# Side-chain swaps in a minibinder for a Bacillales PDZ domain-containing protein

The target is a PDZ domain-containing protein from Bacillales.

Target sequence: NAVIAAYQKAGKQVKYSFNGIFASSVVSDMPAKGKIEVGDKIISADGKTYESAEKLIDYISSKKAGEKVTFHIERDTKEKTVVIVLKSFPDDPKRAGIGVALYTDRNVKV

Starting binder: SERERLILRFFRENARLLAEYVPSFYFAKKSEFRRSRAYREIRDRLRRALGGISEEEAREIIDNIMFNLL

Predicted structure:
Amino acid sequence: NAVIAAYQKAGKQVKYSFNGIFASSVVSDMPAKGKIEVGDKIISADGKTYESAEKLIDYISSKKAGEKVTFHIERDTKEKTVVIVLKSFPDDPKRAGIGVALYTDRNVKV
Amino acid sequence: SERERLILRFFRENARLLAEYVPSFYFAKKSEFRRSRAYREIRDRLRRALGGISEEEAREIIDNIMFNLL
């Protein structure tokens, strides 16, 4: 934050770089359990990359329970492919997902 | 990066806690979560893990974790 404040005080434009989307938590009763682990980097879903967790969530939320999604992930520097069938969330049955909390990692770019 | 490494380590070391709280609070109002003991526990652990980051920065990370459920 200090770097950002100094740049803004000097009138310089602040930019961010995207470093990745990571699994911060895996929900026990949802279909990602046993296929995605905490710390996995989510590279792509159905062959497309995403700039943020929010955009990836938008894509998956447009789909229905029972649909398959193919994820490419990185775990321990190795790429893996997992196929996960979407399931409705118990607390919001109109929304389907896999049960992974996401963290978007970004750096300030100057 | 060092920050990324520390955050990923935080997720692994607190995996059970996060797995319990994320689904419990994802569907709750954010204002209720932020006043909860769960929020304070996560915040305090995160601030220790990241070397005393500000409360505002901790809040941003926690929101990133808690309310981006795929």

All structures, and all verdicts on whether a swap strengthens, weakens or maintains binding, are computed rather than measured.

## L69R

What does L69R do to the starting binder, our first template?

It is predicted to be strongly deleterious. L69, in the binder's C-terminal tail, lies against target F89, G99, V100 and A101, and its backbone hydrogen-bonds to target R95. Arginine keeps only the F89 contact. It gains a salt bridge with target D91, which apparently cannot repay the lost interactions and the positive charge placed near R95.

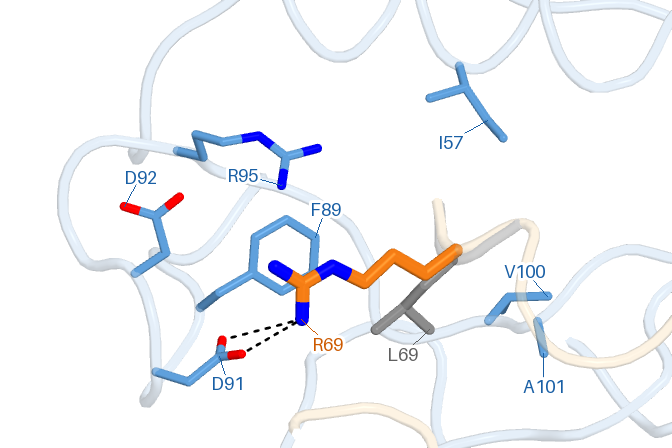
L69R near target F89, D91 and R95, with the old side chain gray, the new one orange and target residues blue. The close-ups each come from a single predicted structure, whose polar contacts are dashed; a bond that most other predictions lack is treated as absent in the text.

## E4F

How does E4F, in the binder's first helix, fare?

This swap is expected to help. Glutamate touches target F22 but sits close to the similarly charged target D105. Phenylalanine keeps both neighbors and adds target Y103, so relief of repulsion and extra aromatic packing may both contribute. This candidate becomes the template.

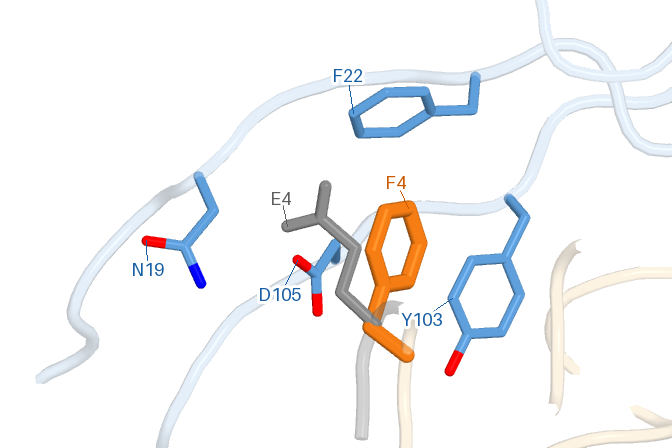
E4F with target F22, Y103 and D105.

## L8H

One helical turn along, what comes of L8H?

It is expected to hurt. Leucine only grazes target F22 and G39, whereas histidine rests against them, and the backbone of binder I65 gains a hydrogen bond to target S24. These gains do not explain the result, though partly burying a polar ring may carry a cost.

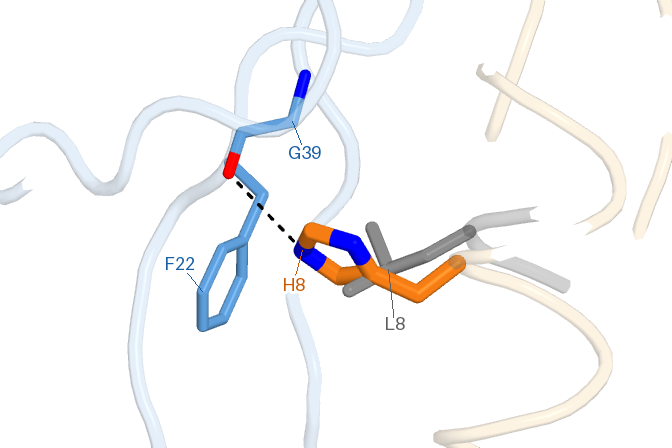
L8H beside target F22 and G39.

## L69E

What happens when L69E puts an acid in the tail?

The swap is expected to hurt badly. Leucine's packing against target F89, G99 and V100 gives way to glancing contacts, and both position 69 and binder Y26 lose their hydrogen bonds to target R95. A carboxylate seems poorly suited to this largely nonpolar patch.

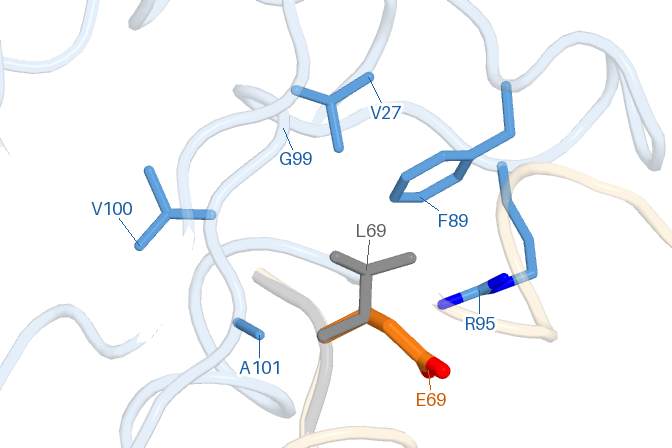
L69E among target F89, R95, G99 and V100.

## F11L

Does trading a ring for a branched chain with F11L matter?

Yes, it is predicted to be beneficial. Leucine stays against target S24 but leaves target Y103. Elsewhere, the backbones of binder A19 and I65 gain hydrogen bonds to target S25 and S24, respectively, and binder V22 reaches target V27, while binder N68 leaves target I57. The smaller side chain may let the binder settle closer. F11L joins E4F in the template.

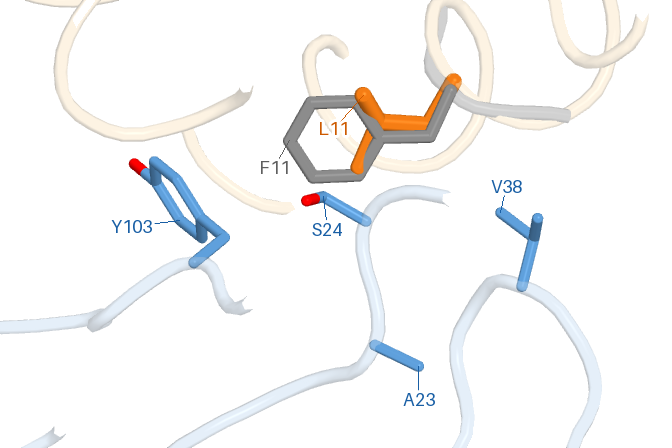
F11L with target S24, V38 and Y103.

## E2L

What is the effect of E2L, near the binder's N-terminus?

It is expected to help. Neither residue makes a lasting contact with the target, and the only other change is that binder Y26 stops leaning on target R95, so the contacts leave the gain unexplained. The template now carries E2L+E4F+F11L.

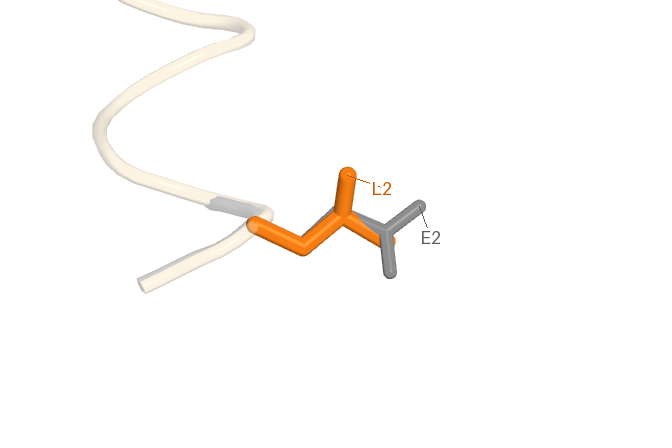
E2L, with no target residue near enough to draw.

## I7M

How does the I7M candidate compare with this template?

The swap is predicted to be deleterious. Both side chains meet target Y103, and binder I65 gains packing against target S24, so the contacts offer no clear cause. Flexible methionine may cost more to hold in place than isoleucine.

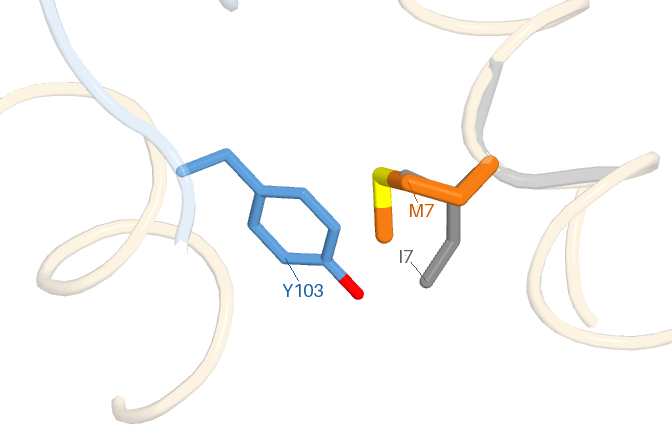
I7M next to target Y103.

## Y26F

What follows when Y26F removes a hydroxyl from a binder loop?

This is expected to hurt. Tyrosine hydrogen-bonds to target R95, whereas phenylalanine merely rests against it. Binder N68 and L69 also lose touch with target A53 and V100, respectively. The hydroxyl probably helps secure the loop to the arginine.

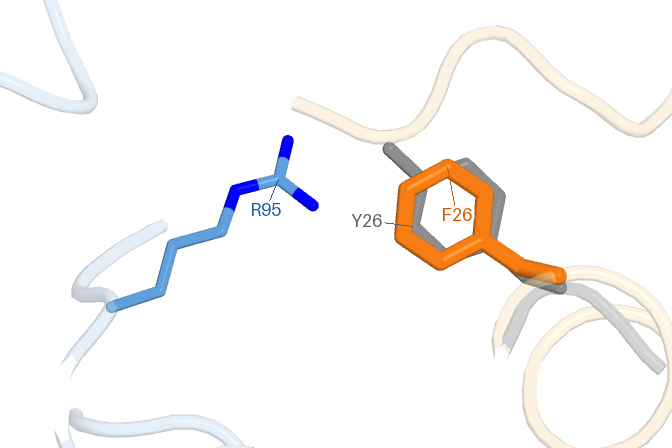
Y26F beside target R95.

## N68A

How does the tail respond to trimming by N68A?

The change is predicted to be deleterious. Alanine preserves the main-chain hydrogen bond with target L102 but gives up asparagine's packing against target A53 and L102. The side chain therefore seems to add something beyond backbone pairing.

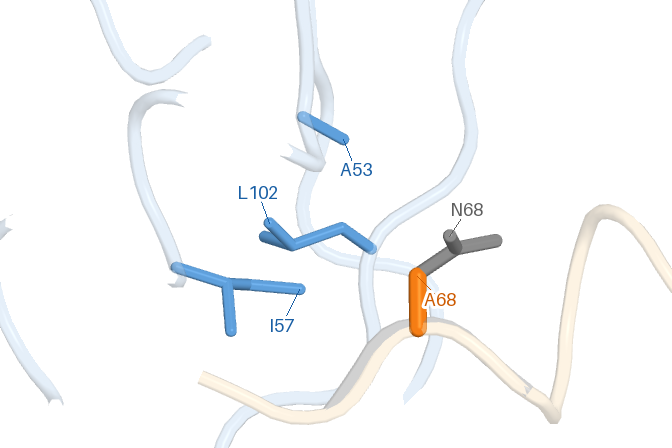
N68A with target A53, I57 and L102.

## L69W

What does the large aromatic ring of L69W bring?

It is predicted to be highly deleterious. Tryptophan retains the backbone hydrogen bond to target R95 and reaches target V27 and A101, but loses target F89. Binder F27 also leaves F89, and binder V22 and N68 lose target A101 and A53, respectively. The bulk probably unsettles the surrounding interface.

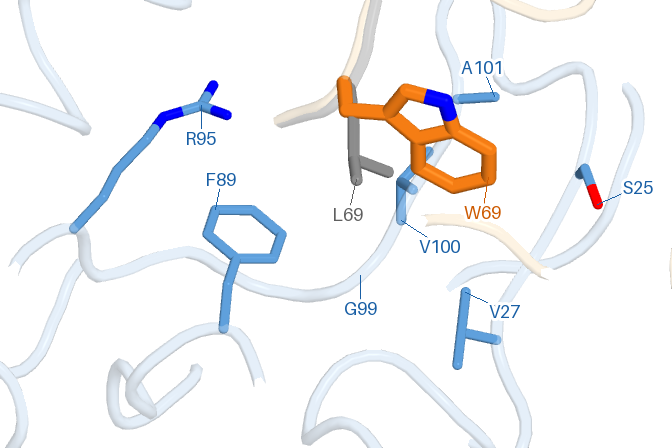
L69W among target V27, F89, R95 and A101.

## L70P

At the binder's C-terminus, what does L70P do?

It is expected to hurt severely. Leucine fills a hydrophobic pocket formed by target L56, I57, I60, F71, I98 and L102. Proline keeps the main-chain hydrogen bonds with target I98, G99 and V100 but no longer packs against L56, F71 or I98, and binder N68 loses its packing too. The compact ring likely leaves the pocket underfilled.

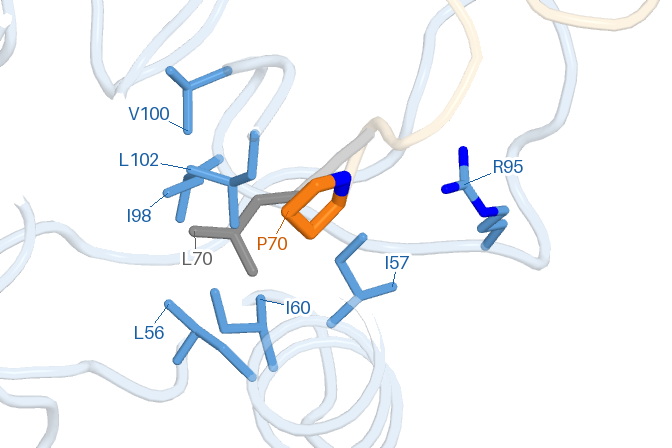
L70P with target L56, I57, I60, I98 and L102.

## I65F

How does I65F, in the binder's fourth helix, turn out?

This candidate's swap is predicted to be deleterious. Either residue touches target Y103 and hydrogen-bonds through its backbone to target S24. The unchanged contacts do not reveal why isoleucine is preferred.

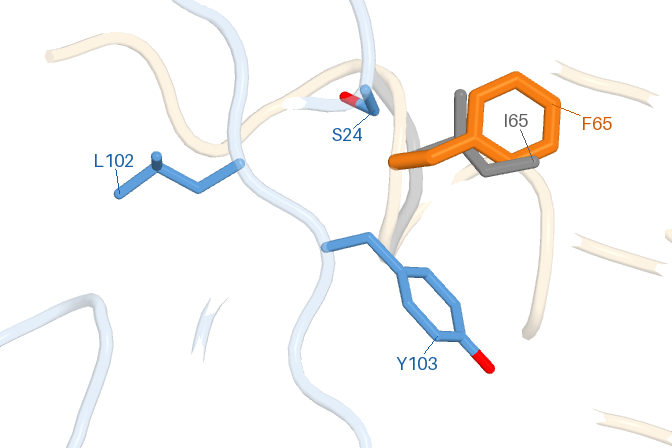
I65F near target S24, L102 and Y103.

## F4V

What happens when F4V places a small branched residue in the first helix?

It is expected to hurt. Valine still touches target D105 but loses target F22 and Y103. Since valine is also uncharged, this suggests that phenylalanine's aromatic packing has value beyond removing the original glutamate's charge.

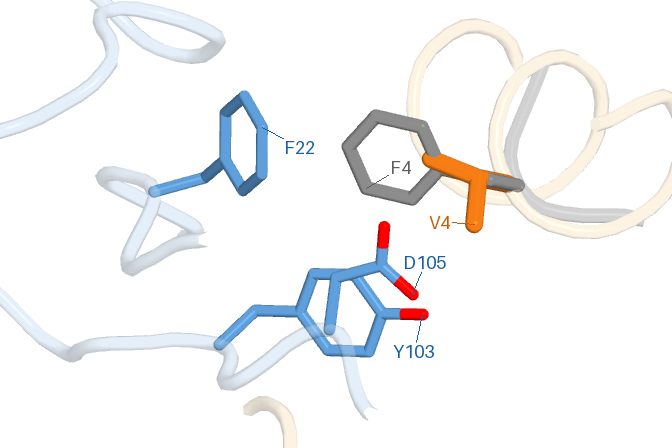
F4V with target F22, Y103 and D105.

## F27E

What is the result of adding a charge to the loop with F27E?

The swap is predicted to be deleterious. Phenylalanine lies across target F89, D91 and D92. Glutamate touches only D91, bringing like charges together. Binder Y26 picks up D92, but the tail loses contact with target A53 and V100. Repulsion and reduced packing are both plausible causes.

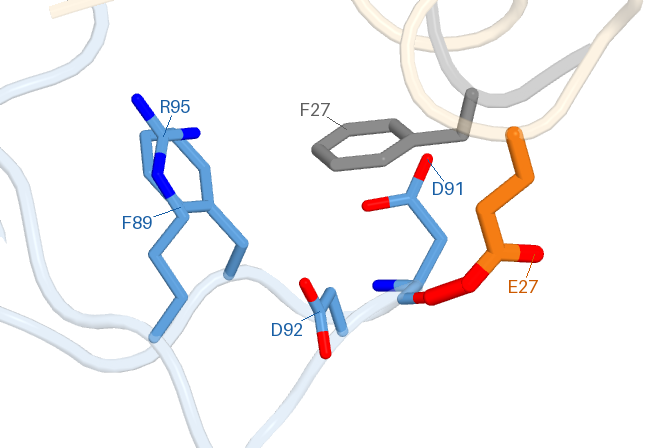
F27E facing target F89, D91 and D92.

## N68I

How does a hydrophobic side chain fare in N68I?

It is expected to hurt greatly. Isoleucine keeps the packing and main-chain hydrogen bond with target L102, while exchanging target A53 for I57. That modest shift hardly explains so large an effect, although branching close to the backbone may fit poorly here.

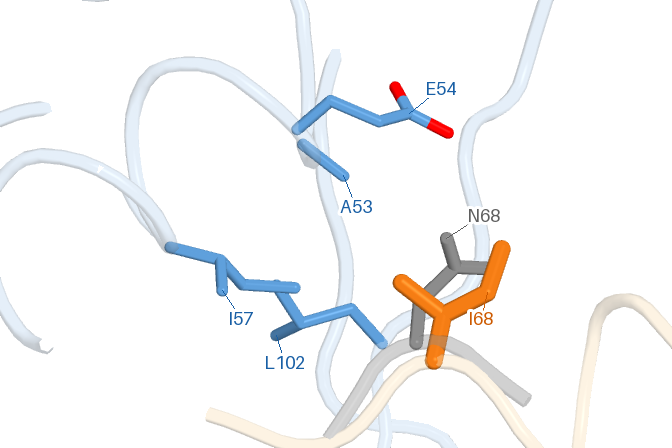
N68I beside target A53, I57 and L102.

## N64H

Does N64H, in the fourth helix, make a difference?

It is predicted to be deleterious. Histidine keeps asparagine's contact with target Y103 and its hydrogen bond to the backbone of target T104, and adds packing against T104. Nothing in these contacts accounts for the decline.

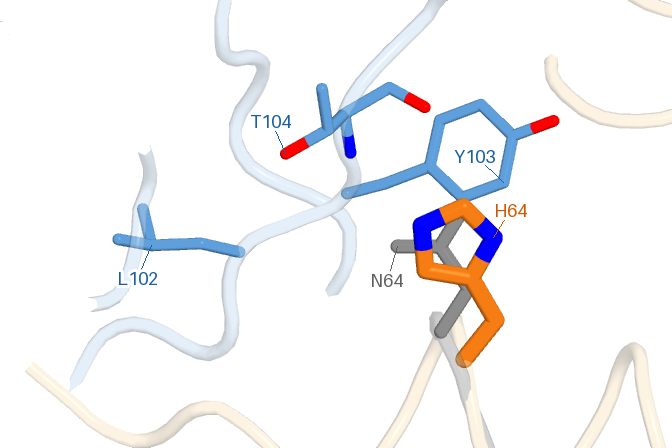
N64H with target L102, Y103 and T104.

## L18M

What comes of L18M, in the first helix?

The swap is expected to hurt. Leucine's backbone hydrogen-bonds to target S25, which methionine only brushes, while binder R12 gains contact with target V38. Methionine has the same backbone groups, so the lost bond may reflect a small shift of the helix.

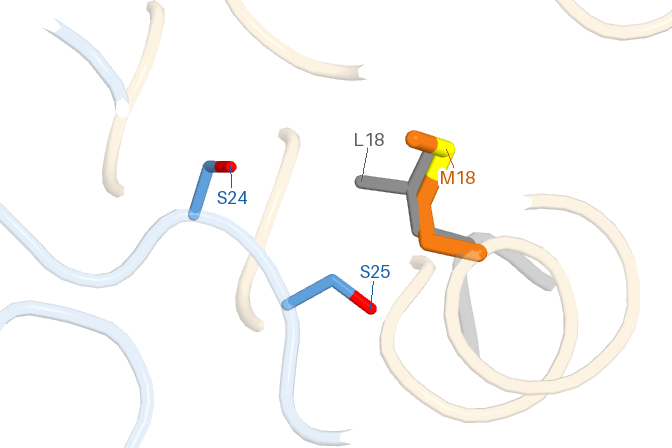
L18M near target S24 and S25.

## L69V

What does shortening a tail side chain with L69V do?

It is predicted to be deleterious. Valine holds on to target F89 but loses target G99, V100 and the backbone hydrogen bond to target R95. Binder F27 and N68 also shed contacts. The penalty is milder than for arginine, glutamate or tryptophan, perhaps because valine has suitable chemistry and merely lacks reach.

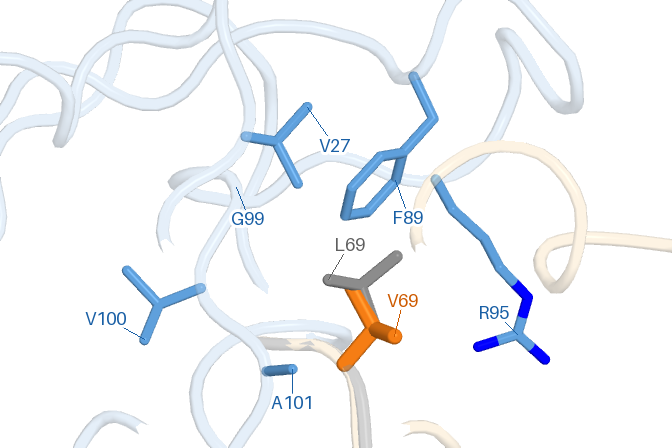
L69V among target F89, R95, G99 and V100.

## L11F

How does L11F behave in the current template?

It is expected to hurt. The restored phenylalanine regains target Y103, and some packing appears elsewhere, but binder I65 exchanges its backbone hydrogen bond to target S24 for simple contact. This mirrors F11L and supports the inference that leucine lets the binder sit more favorably.

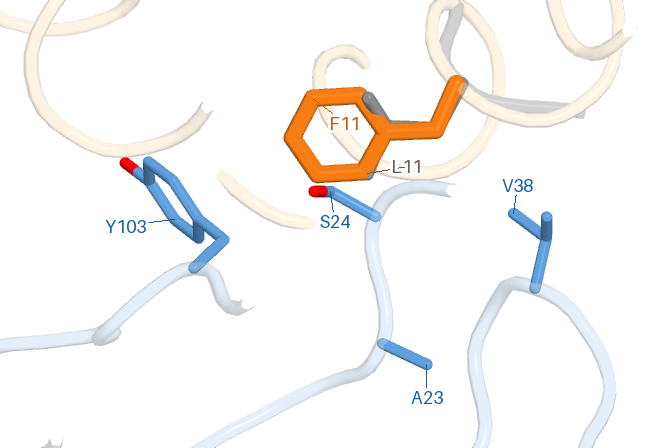
L11F with target S24, V38 and Y103.

## E2L+E4F+F11L

The best candidate carries E2L+E4F+F11L. Together these swaps are predicted to be strongly beneficial relative to the starting binder, and the interface is modelled with confidence.

Final binder: SLRFRLILRFLRENARLLAEYVPSFYFAKKSEFRRSRAYREIRDRLRRALGGISEEEAREIIDNIMFNLL

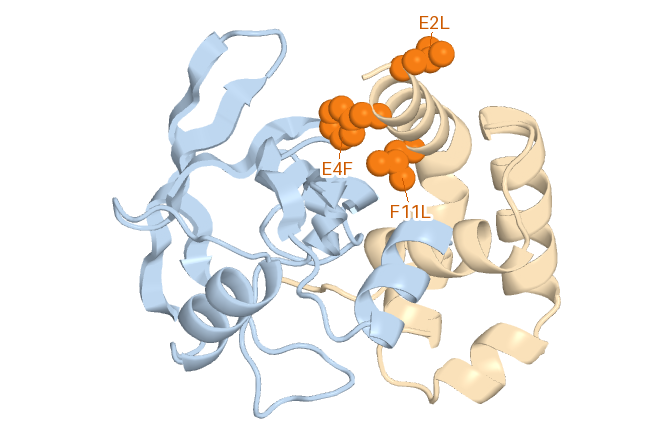
The whole final complex, with the target pale blue, the binder pale orange and the side chains of E2L+E4F+F11L as orange spheres.

## What this target wants from a binder

Above all, the predictions favor a closely fitted C-terminal tail that pairs with the target's backbone. Binder L70 fills the hydrophobic pocket, L69 supplies a medium-sized nonpolar side chain beside target F89, and N68 is preferred over alanine or isoleucine. The largest predicted penalties come from proline at 70, charge or great bulk at 69, and isoleucine at 68.

Beyond the tail, they favor aromatic binder residues at 4, against target F22 and Y103, and at 27, against target F89, along with a tyrosine at 26 that can hydrogen-bond to target R95. Acids are best avoided near target D91 and D105. Leucines at binder 11 and 18 appear to support backbone hydrogen bonds to target S24 and S25. Binder L2, I7, L8, N64 and I65 are each favored over the one alternative compared, for reasons the contacts leave open.